# A helical minibinder against a DUF2147 protein

A phenylalanine, set where a tryptophan-bearing loop runs into a strand, is the landmark of this site on a DUF2147 domain-containing protein from the Parcubacteria group. The site also takes in neighboring strands and acidic loops.

Target sequence: MAMKRIAILLTLCLLSNSVQASDDPSEIYGFWATEDNGRIEIRPCANNVGTLCGIIHDADTDAASLKRNGHVLLEEFIYSGDRSWKKGLIHDPEGGGTYNGKLYLLDKDTVKLKGCAWIFCGSKIWTRIHEEESRMR

Starting binder, 64 residues: SEEEIEAQKEKIRSIIREKVASGELSAEDADTLLSKLDAISISKPQGRQLFVMLEIGKKLQQQQ

This is the structural model for those sequences.
């Protein structure tokens, strides 16, 4: 009897958790590693907190990294439900081009960036940097 | 994936060849774009690869 009551309460908690399936746009915030050892901070845009920005925060201190750091790589991404952000802008730090972008939070530690120009699209996978790993790098 | 990247590169090469044949793109400009495209490699998975491909696509769109 007590185990059956506990199981019912646990089931109700699990149902509540399932109904509360994460649709929290702030889950994407934080620091992300790129494939070429870059580091991007994802956060609300300072001038429009309803949109998502990505800022280059490379750990390297060479002249190229110092020049890129602080660059707004991702701008004005709009949460579109289903762990996706659309209608964003991707700003090339070196070439100066701007392209249409989308972000997808594939899981808590993985984001996909998709960029398109005309009929051509490409994508990149970024992985979350945890606070302890960030400090050690 | 590697197959997806190479398939997209081949599409871009085909479009470059078409624009040279039609006169919309000079052979000199085509050589420049093809050289940038050939420098893209899956063995160098850098954020630079994405931007180079998008830059080429945007330039080809503007040649219409």
């Amino acid at each position: 009897m007590a185990m059956k009551r506990i199981a019912i309460l646990l089931t109700l908690c699990l149902l509540s958790n399932s109904v509360q399936a994460s649709d929290d746009p702030s889950e994407i915030y934080g620091f992300w590693a790129t494939e070429d050892n870059g580091r991007i901070e994802i956060r609300p845009c300072a001038n429009n907190v309803g949109t998502l920005c990505g800022i280059i925060h490379d750990a390297d201190t060479d002249a190229a990294s110092l020049k890129r750091n602080g660059h707004v790589l991702l701008e004005e991404f709009i949460y579109s439900g289903d762990r996706s952000w659309k209608k964003g802008l991707i700003h090339d730090p070196e070439g100066g081009g701007t392209y249409n972008g989308k972000l997808y939070l594939l899981d808590k530690d993985t984001v996909k960036l998709k960029g398109c120009a005309w009929i051509f699209c490409g994508s990149k996978i970024w992985t979350r940097i945890h606070e302890e790993e960030s400090r050690m790098r | 994936s590697e197959e997806e990247i190479e398939a997209q590169k081949e599409k871009i090469r085909s479009i470059i060849r078409e624009k040279v044949a039609s006169g919309e793109l000079s052979a000199e400009d085509a050589d420049t774009l093809l050289s940038k495209l050939d420098a893209i490699s899956i063995s160098k998975p850098q954020g630079r690869q994405l931007f180079v491909m998008l830059e080429i696509g945007k330039k080809l769109q503007q040649q219409q």

The binder's first helix lies against that phenylalanine, Phe120, and the nearby Trp118. Its third helix crosses the target's strands around Tyr99 and Gly122. All structures and binding effects here are inferred by computation, not observed. Each variant is made from, and compared with, the best design so far, and every change is in the binder.

## Glutamine 61 to asparagine

Changing glutamine 61 to asparagine is predicted to be neutral. Either amide rests against the target's Trp118 from the third helix, so glutamine's extra reach seems unnecessary. The starting design stays.

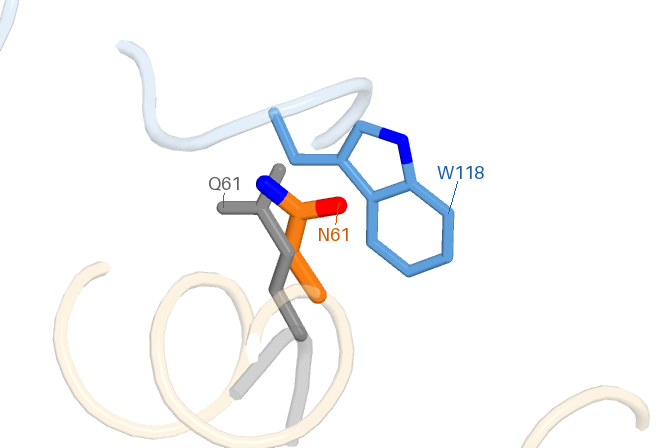
Glutamine 61 to asparagine beside Trp118, with the old side chain gray, the new one orange and the target blue. Here and below, any dashes link polar atoms that lie close in one sampled model; some don't hold up in repeat predictions, and the text doesn't count them.

## Arginine 48 to leucine

Arginine 48 to leucine is computed to be unfavorable. Early in the third helix, arginine forms salt bridges with the target's Asp92 and Glu94. Leucine offers these carboxylates no charge, which probably explains why the variant cannot be placed reliably. Arginine is kept.

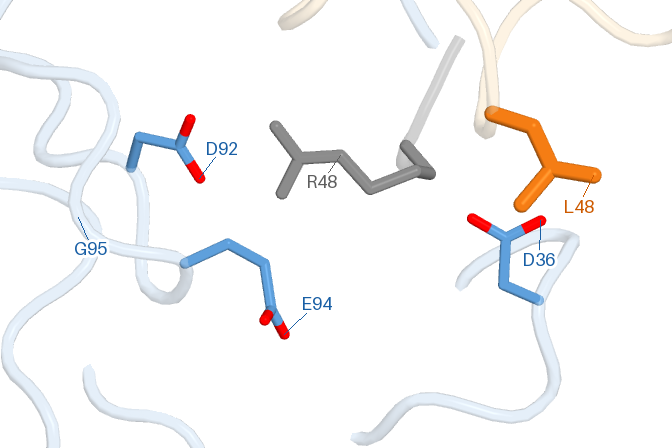
Arginine 48 to leucine, near target Asp36, Asp92 and Glu94.

## Glutamine 8 to methionine

In the first helix, glutamine 8 to methionine is predicted to be neutral and is not adopted. Methionine keeps the contact with target Phe120 but gives up a hydrogen bond to the backbone of Cys121. Its greasier surface may offset the loss.

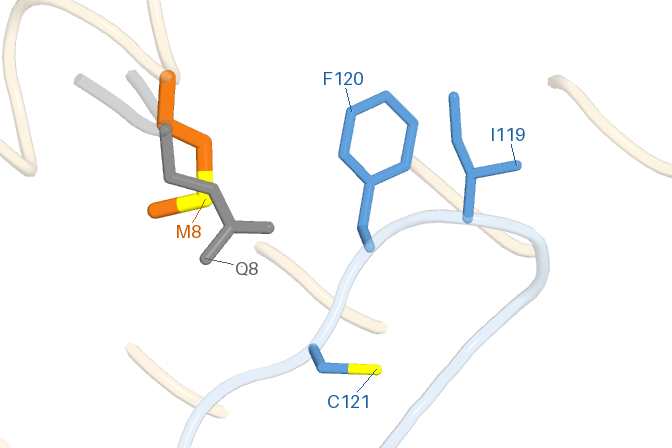
Glutamine 8 to methionine, with target Ile119, Phe120 and Cys121.

## Lysine 11 to leucine

The prediction for lysine 11 to leucine is also neutral, so lysine remains. Both lie against target Phe120, suggesting that lysine's hydrocarbon stem already supplies what leucine would.

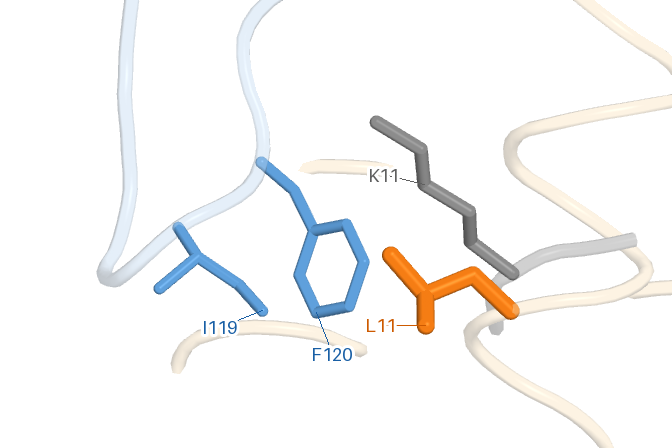
Lysine 11 to leucine, beside target Ile119 and Phe120.

## Glycine 47 to aspartate, arginine 48 to leucine, glutamine 61 to alanine

Together, glycine 47 to aspartate, arginine 48 to leucine and glutamine 61 to alanine are predicted to be deleterious. The original residues supply, respectively, a backbone hydrogen bond to target Asp36, the salt bridges, and contact with target Trp118. The variant has no dependable placement and is dropped. Losing arginine is unfavorable by itself and may suffice; the other changes cannot be judged separately.

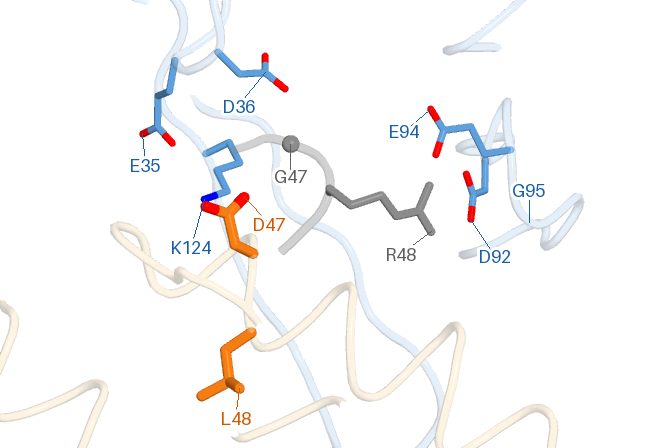
Glycine 47 to aspartate and arginine 48 to leucine, overlaid on the earlier pose near target Asp36, Asp92 and Glu94.

## Isoleucine 15 to threonine

Isoleucine 15 to threonine is computed to be strongly favorable, and becomes part of the best design so far. Threonine touches the same target rings, Trp118 and Phe120. The gains appear elsewhere on the first helix: binder Glu4 hydrogen-bonds to target Ser123, binder Lys11 bonds to the backbone of target Ile119, and binder Gln8 settles against target Cys121. Plausibly, the smaller side chain lets the whole helix seat more closely.

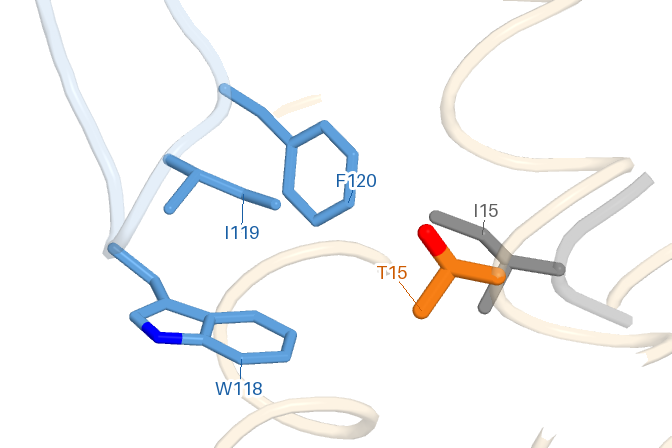
Isoleucine 15 to threonine, with target Trp118, Ile119 and Phe120.

## Glutamine 61 to tryptophan

Changing glutamine 61 to tryptophan is predicted to be strongly deleterious. Glutamine leans on target Trp118, but a second indole yields no convincing complex, let alone a stack of rings. Since asparagine is tolerated, excess bulk is a reasonable suspect. Glutamine stays.

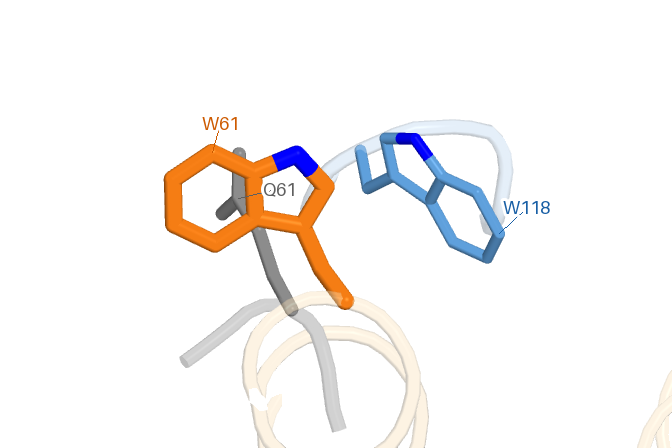
Glutamine 61 to tryptophan, next to target Trp118.

## Isoleucine 12 to methionine

Isoleucine 12 to methionine is predicted to be beneficial and is carried forward. Both side chains meet target Phe120 from the first helix, so the contacts alone do not explain the gain. Unbranched, flexible methionine may fit the ring better, and it generally suits a helix well.

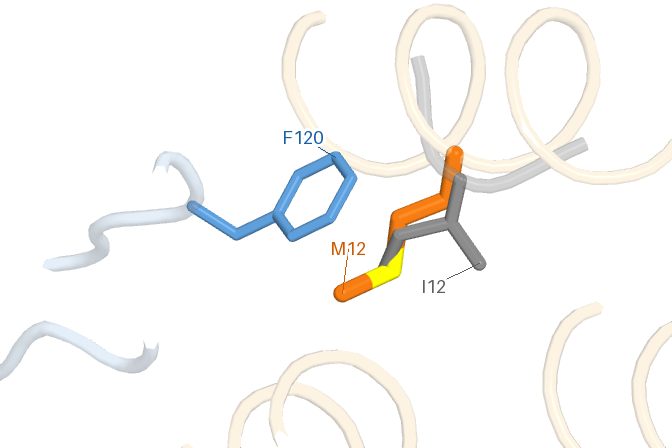
Isoleucine 12 to methionine, beside target Phe120.

## Leucine 50 to lysine

In the third helix, leucine 50 to lysine is computed to be highly unfavorable. Leucine covers the target strand at Gly122 and Lys124; with lysine, the binder's position becomes uncertain. The likely cost is partly burying a positive charge beside another one. Leucine is retained.

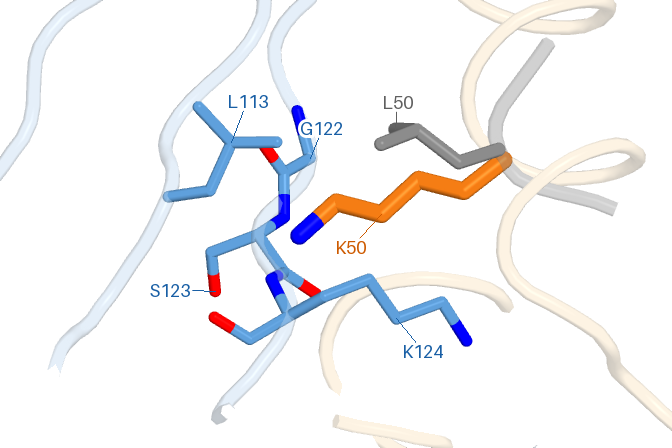
Leucine 50 to lysine, overlaid on the earlier pose by target Gly122, Ser123 and Lys124.

## Glutamine 8 to methionine, leucine 54 to methionine, glutamine 61 to valine

The combination of glutamine 8 to methionine, leucine 54 to methionine and glutamine 61 to valine is predicted to be severely deleterious and is discarded. Beforehand, Leu54 nestles among target Tyr99, Gly115, Cys116 and Ala117, while the glutamines engage target Phe120, Cys121 and Trp118. Afterward, no trustworthy arrangement emerges. Disturbing Leu54 is one possible cause, but valine is a poor helix former, and methionine 8 has proved neutral only in the starting design. No single change can be blamed.

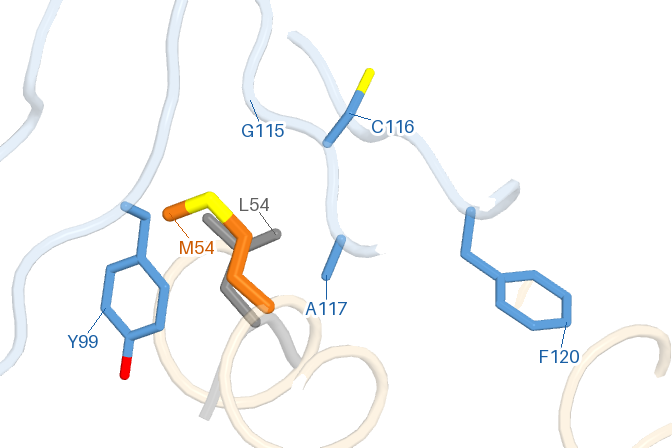
Leucine 54 to methionine, among target Tyr99, Gly115, Cys116 and Ala117.

## Glutamine 46 to tyrosine

Glutamine 46 to tyrosine, in the loop before the third helix, is computed to be unfavorable. Glutamine's backbone hydrogen-bonds to target Lys124. Tyrosine instead meets target Thr34, Gly38, Ile40, Ile56, Asp58 and Arg68, with hydrogen bonds to Asp36, Asp58 and the Arg39 backbone. This different patch suggests that the binder has shifted, accommodating one residue at the expense of the overall fit. Glutamine remains.

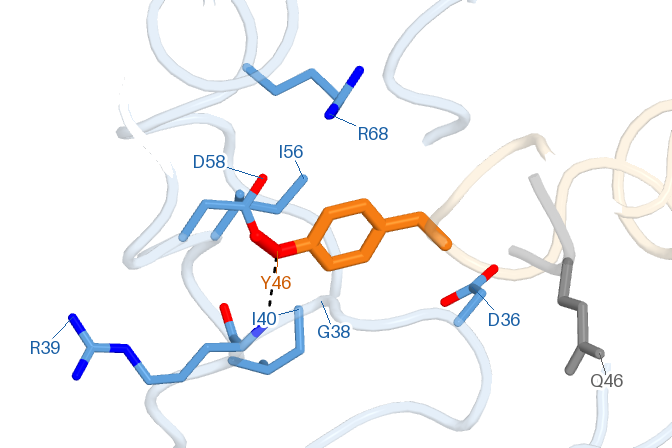
Glutamine 46 to tyrosine, with the old binder overlaid on the new pose near target Asp36, Arg39, Ile40 and Asp58.

## Methionine 53 to leucine

Changing methionine 53 to leucine is predicted to be beneficial, giving a new best design so far. Methionine rests on target Cys121, whereas leucine only grazes it, so added contact is not the explanation. Methionine may simply sit awkwardly at this point on the third helix.

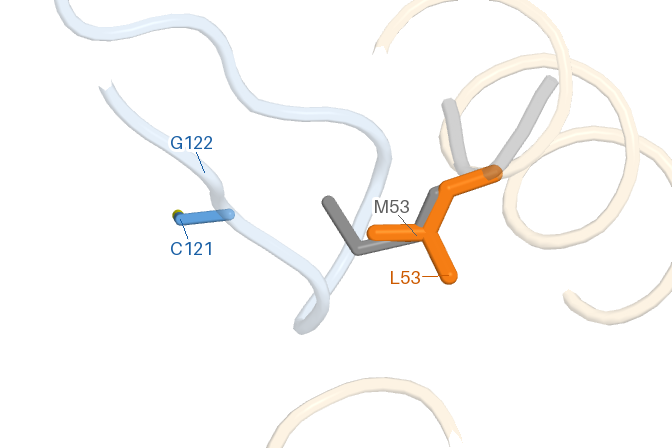
Methionine 53 to leucine, by target Cys121 and Gly122.

## Phenylalanine 51 to tyrosine

Phenylalanine 51 to tyrosine is predicted to be neutral. From the third helix, phenylalanine fits among target Leu73, Ile90, Asp92, Pro93 and Tyr99. Tyrosine keeps Ile90 and Asp92 and adds a hydrogen bond to target Lys124, apparently an even trade for the lost nonpolar contact. Phenylalanine stays.

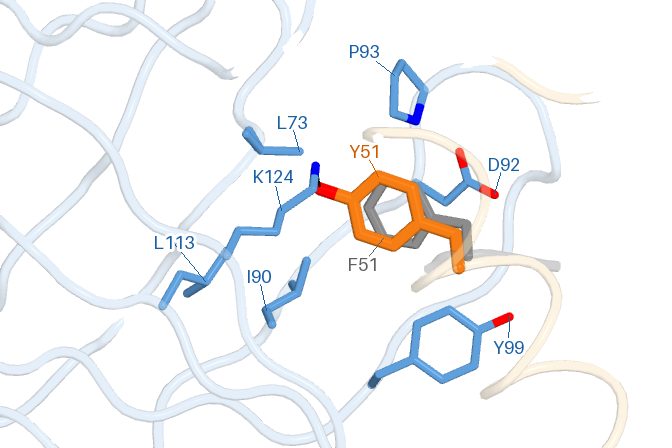
Phenylalanine 51 to tyrosine, among target Leu73, Ile90, Asp92, Tyr99 and Lys124.

## Glutamate 24 to glutamine, leucine 53 to phenylalanine, glutamine 63 to serine

A variant combining glutamate 24 to glutamine, leucine 53 to phenylalanine and glutamine 63 to serine is computed to be favorable, and all three are kept. Phe53 lies against target Phe120 and Cys121, where leucine hardly reaches the cysteine, although binder Glu4 loses its bond to target Ser123. Positions 24 and 63 make no consistent contact before or after. The new ring is the visible candidate, but this variant does not isolate it.

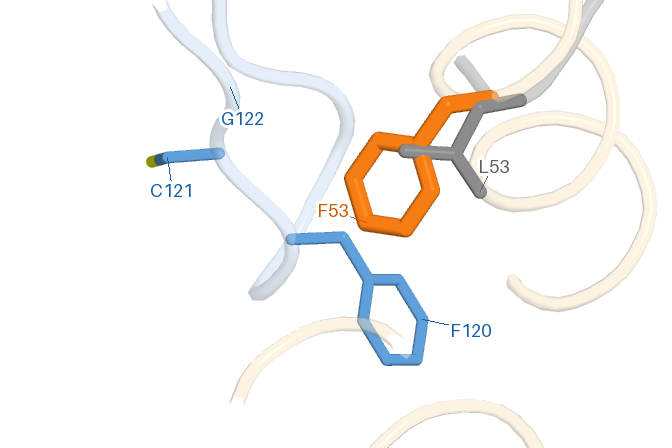
Leucine 53 to phenylalanine, with target Phe120, Cys121 and Gly122.

## Glutamine 61 to glutamate

The effect of glutamine 61 to glutamate is predicted to be neutral, and it is not adopted. The similarly shaped glutamate still touches target Trp118, so this position appears less sensitive to a negative charge than to bulk.

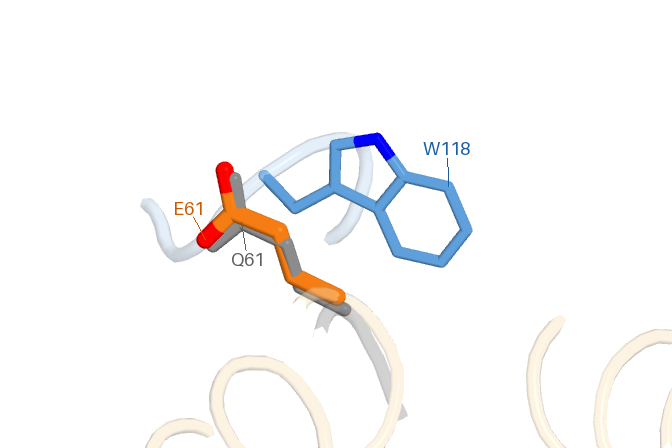
Glutamine 61 to glutamate, beside target Trp118.

## Phenylalanine 51 to histidine

Phenylalanine 51 to histidine is computed to be strongly unfavorable. Phenylalanine contacts target Leu73, Tyr99 and the stretch from Ile90 to Pro93, while the histidine variant finds no well-defined seat. Given that tyrosine is tolerated, this largely nonpolar patch seems to need a larger, more hydrophobic ring than imidazole. Phenylalanine is retained.

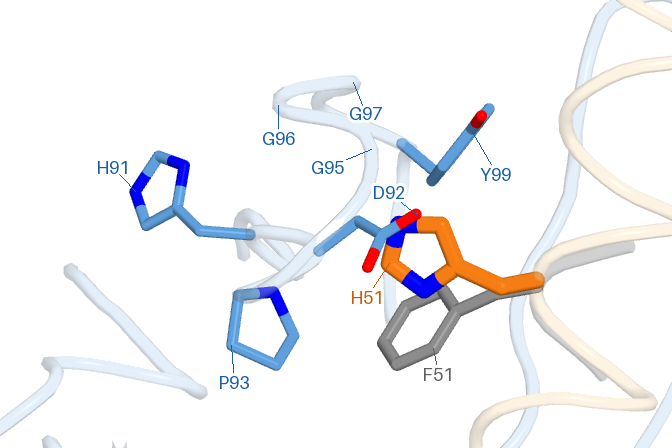
Phenylalanine 51 to histidine, overlaid on the earlier pose near target His91, Asp92, Pro93 and Tyr99.

## Proline 45 to phenylalanine

In the binder's loop, proline 45 to phenylalanine is predicted to be beneficial and joins the best design so far. Proline only brushes target Asp36, whereas phenylalanine lies on target Gly122. A glycine leaves the strand's backbone open for a flat ring to cover, and removing proline may also let the loop adjust.

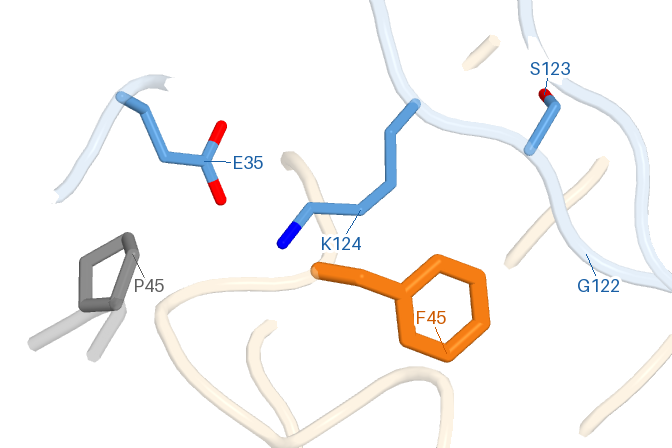
Proline 45 to phenylalanine, with the old binder overlaid on the new pose near target Glu35, Gly122 and Lys124.

## Phenylalanine 53 to leucine

Returning phenylalanine 53 to leucine is predicted to be deleterious. Contact with target Phe120 and Cys121 dwindles to a light touch on Cys121 and Gly122. Binder Phe45 also leaves Gly122, although binder Gln8 picks up Phe120. This isolates the value of Phe53 in the present design, perhaps partly as a support for the loop's position, and the ring stays.

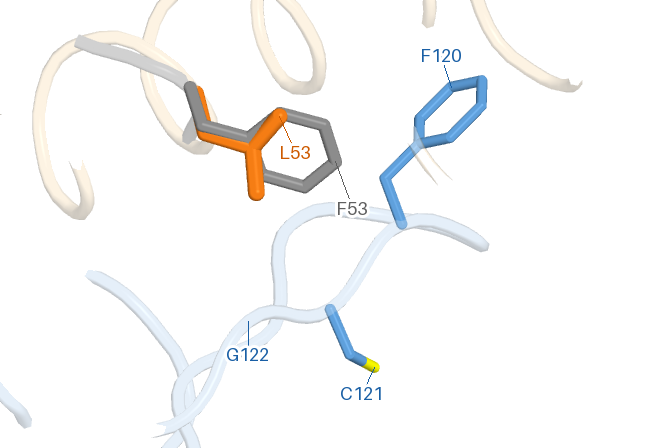
Phenylalanine 53 to leucine, by target Phe120, Cys121 and Gly122.

## Leucine 50 to methionine

Leucine 50 to methionine is predicted to be neutral, so leucine remains. Methionine keeps target Gly122 and Lys124 and adds Ser123, while binder Phe53 loses touch with target Cys121. Set beside the lysine variant, this suggests that nonpolar character matters more here than exact shape.

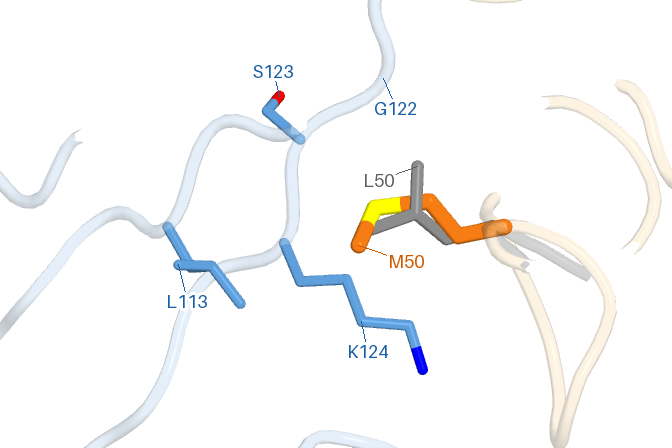
Leucine 50 to methionine, with target Gly122, Ser123 and Lys124.

## The final design and what the target wants

The best design overall is: SEEEIEAQKEKMRSTIREKVASGQLSAEDADTLLSKLDAISISKFQGRQLFVFLEIGKKLQQSQ

It carries Met12, Thr15, Gln24, Phe45, Phe53 and Ser63, and is computed to be far more favorable than the start, with a confidently predicted interface.

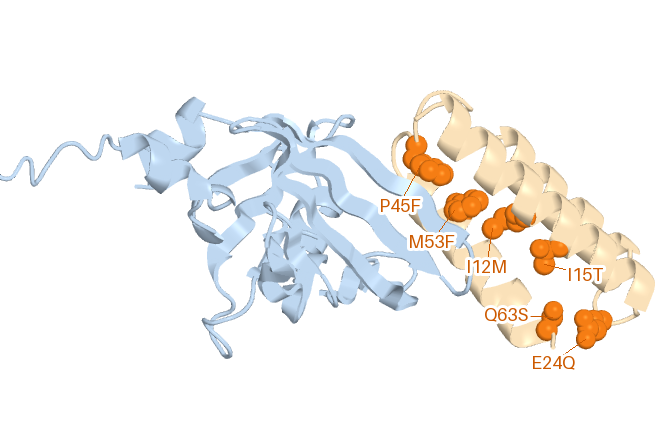
The final complex, with the target pale blue, the binder pale orange and the side chains that differ from the start as orange spheres.

Around the target's Trp118 and Phe120, the predictions favor a first helix with flexible methionine at 12 and small threonine at 15, rather than isoleucine at either. Binder Gln8 and Lys11 add hydrogen bonds to the target backbone, though each can be replaced without predicted cost in the starting design.

Across the target's strands, they favor nonpolar cover from the binder: phenylalanine at 45 and 53, leucine or methionine at 50, and phenylalanine or tyrosine at 51. Binder Leu54 sits against target Tyr99 but is never changed alone. Arginine at 48 complements the target's Asp92 and Glu94, and a modest polar side chain suffices at 61.

The predictions argue against replacing that arginine with leucine, putting a positive charge at 50, or using histidine at 51, tryptophan at 61 or tyrosine at 46. They reward side chains that suit the fit of the whole binder, which are not always those that touch the most target.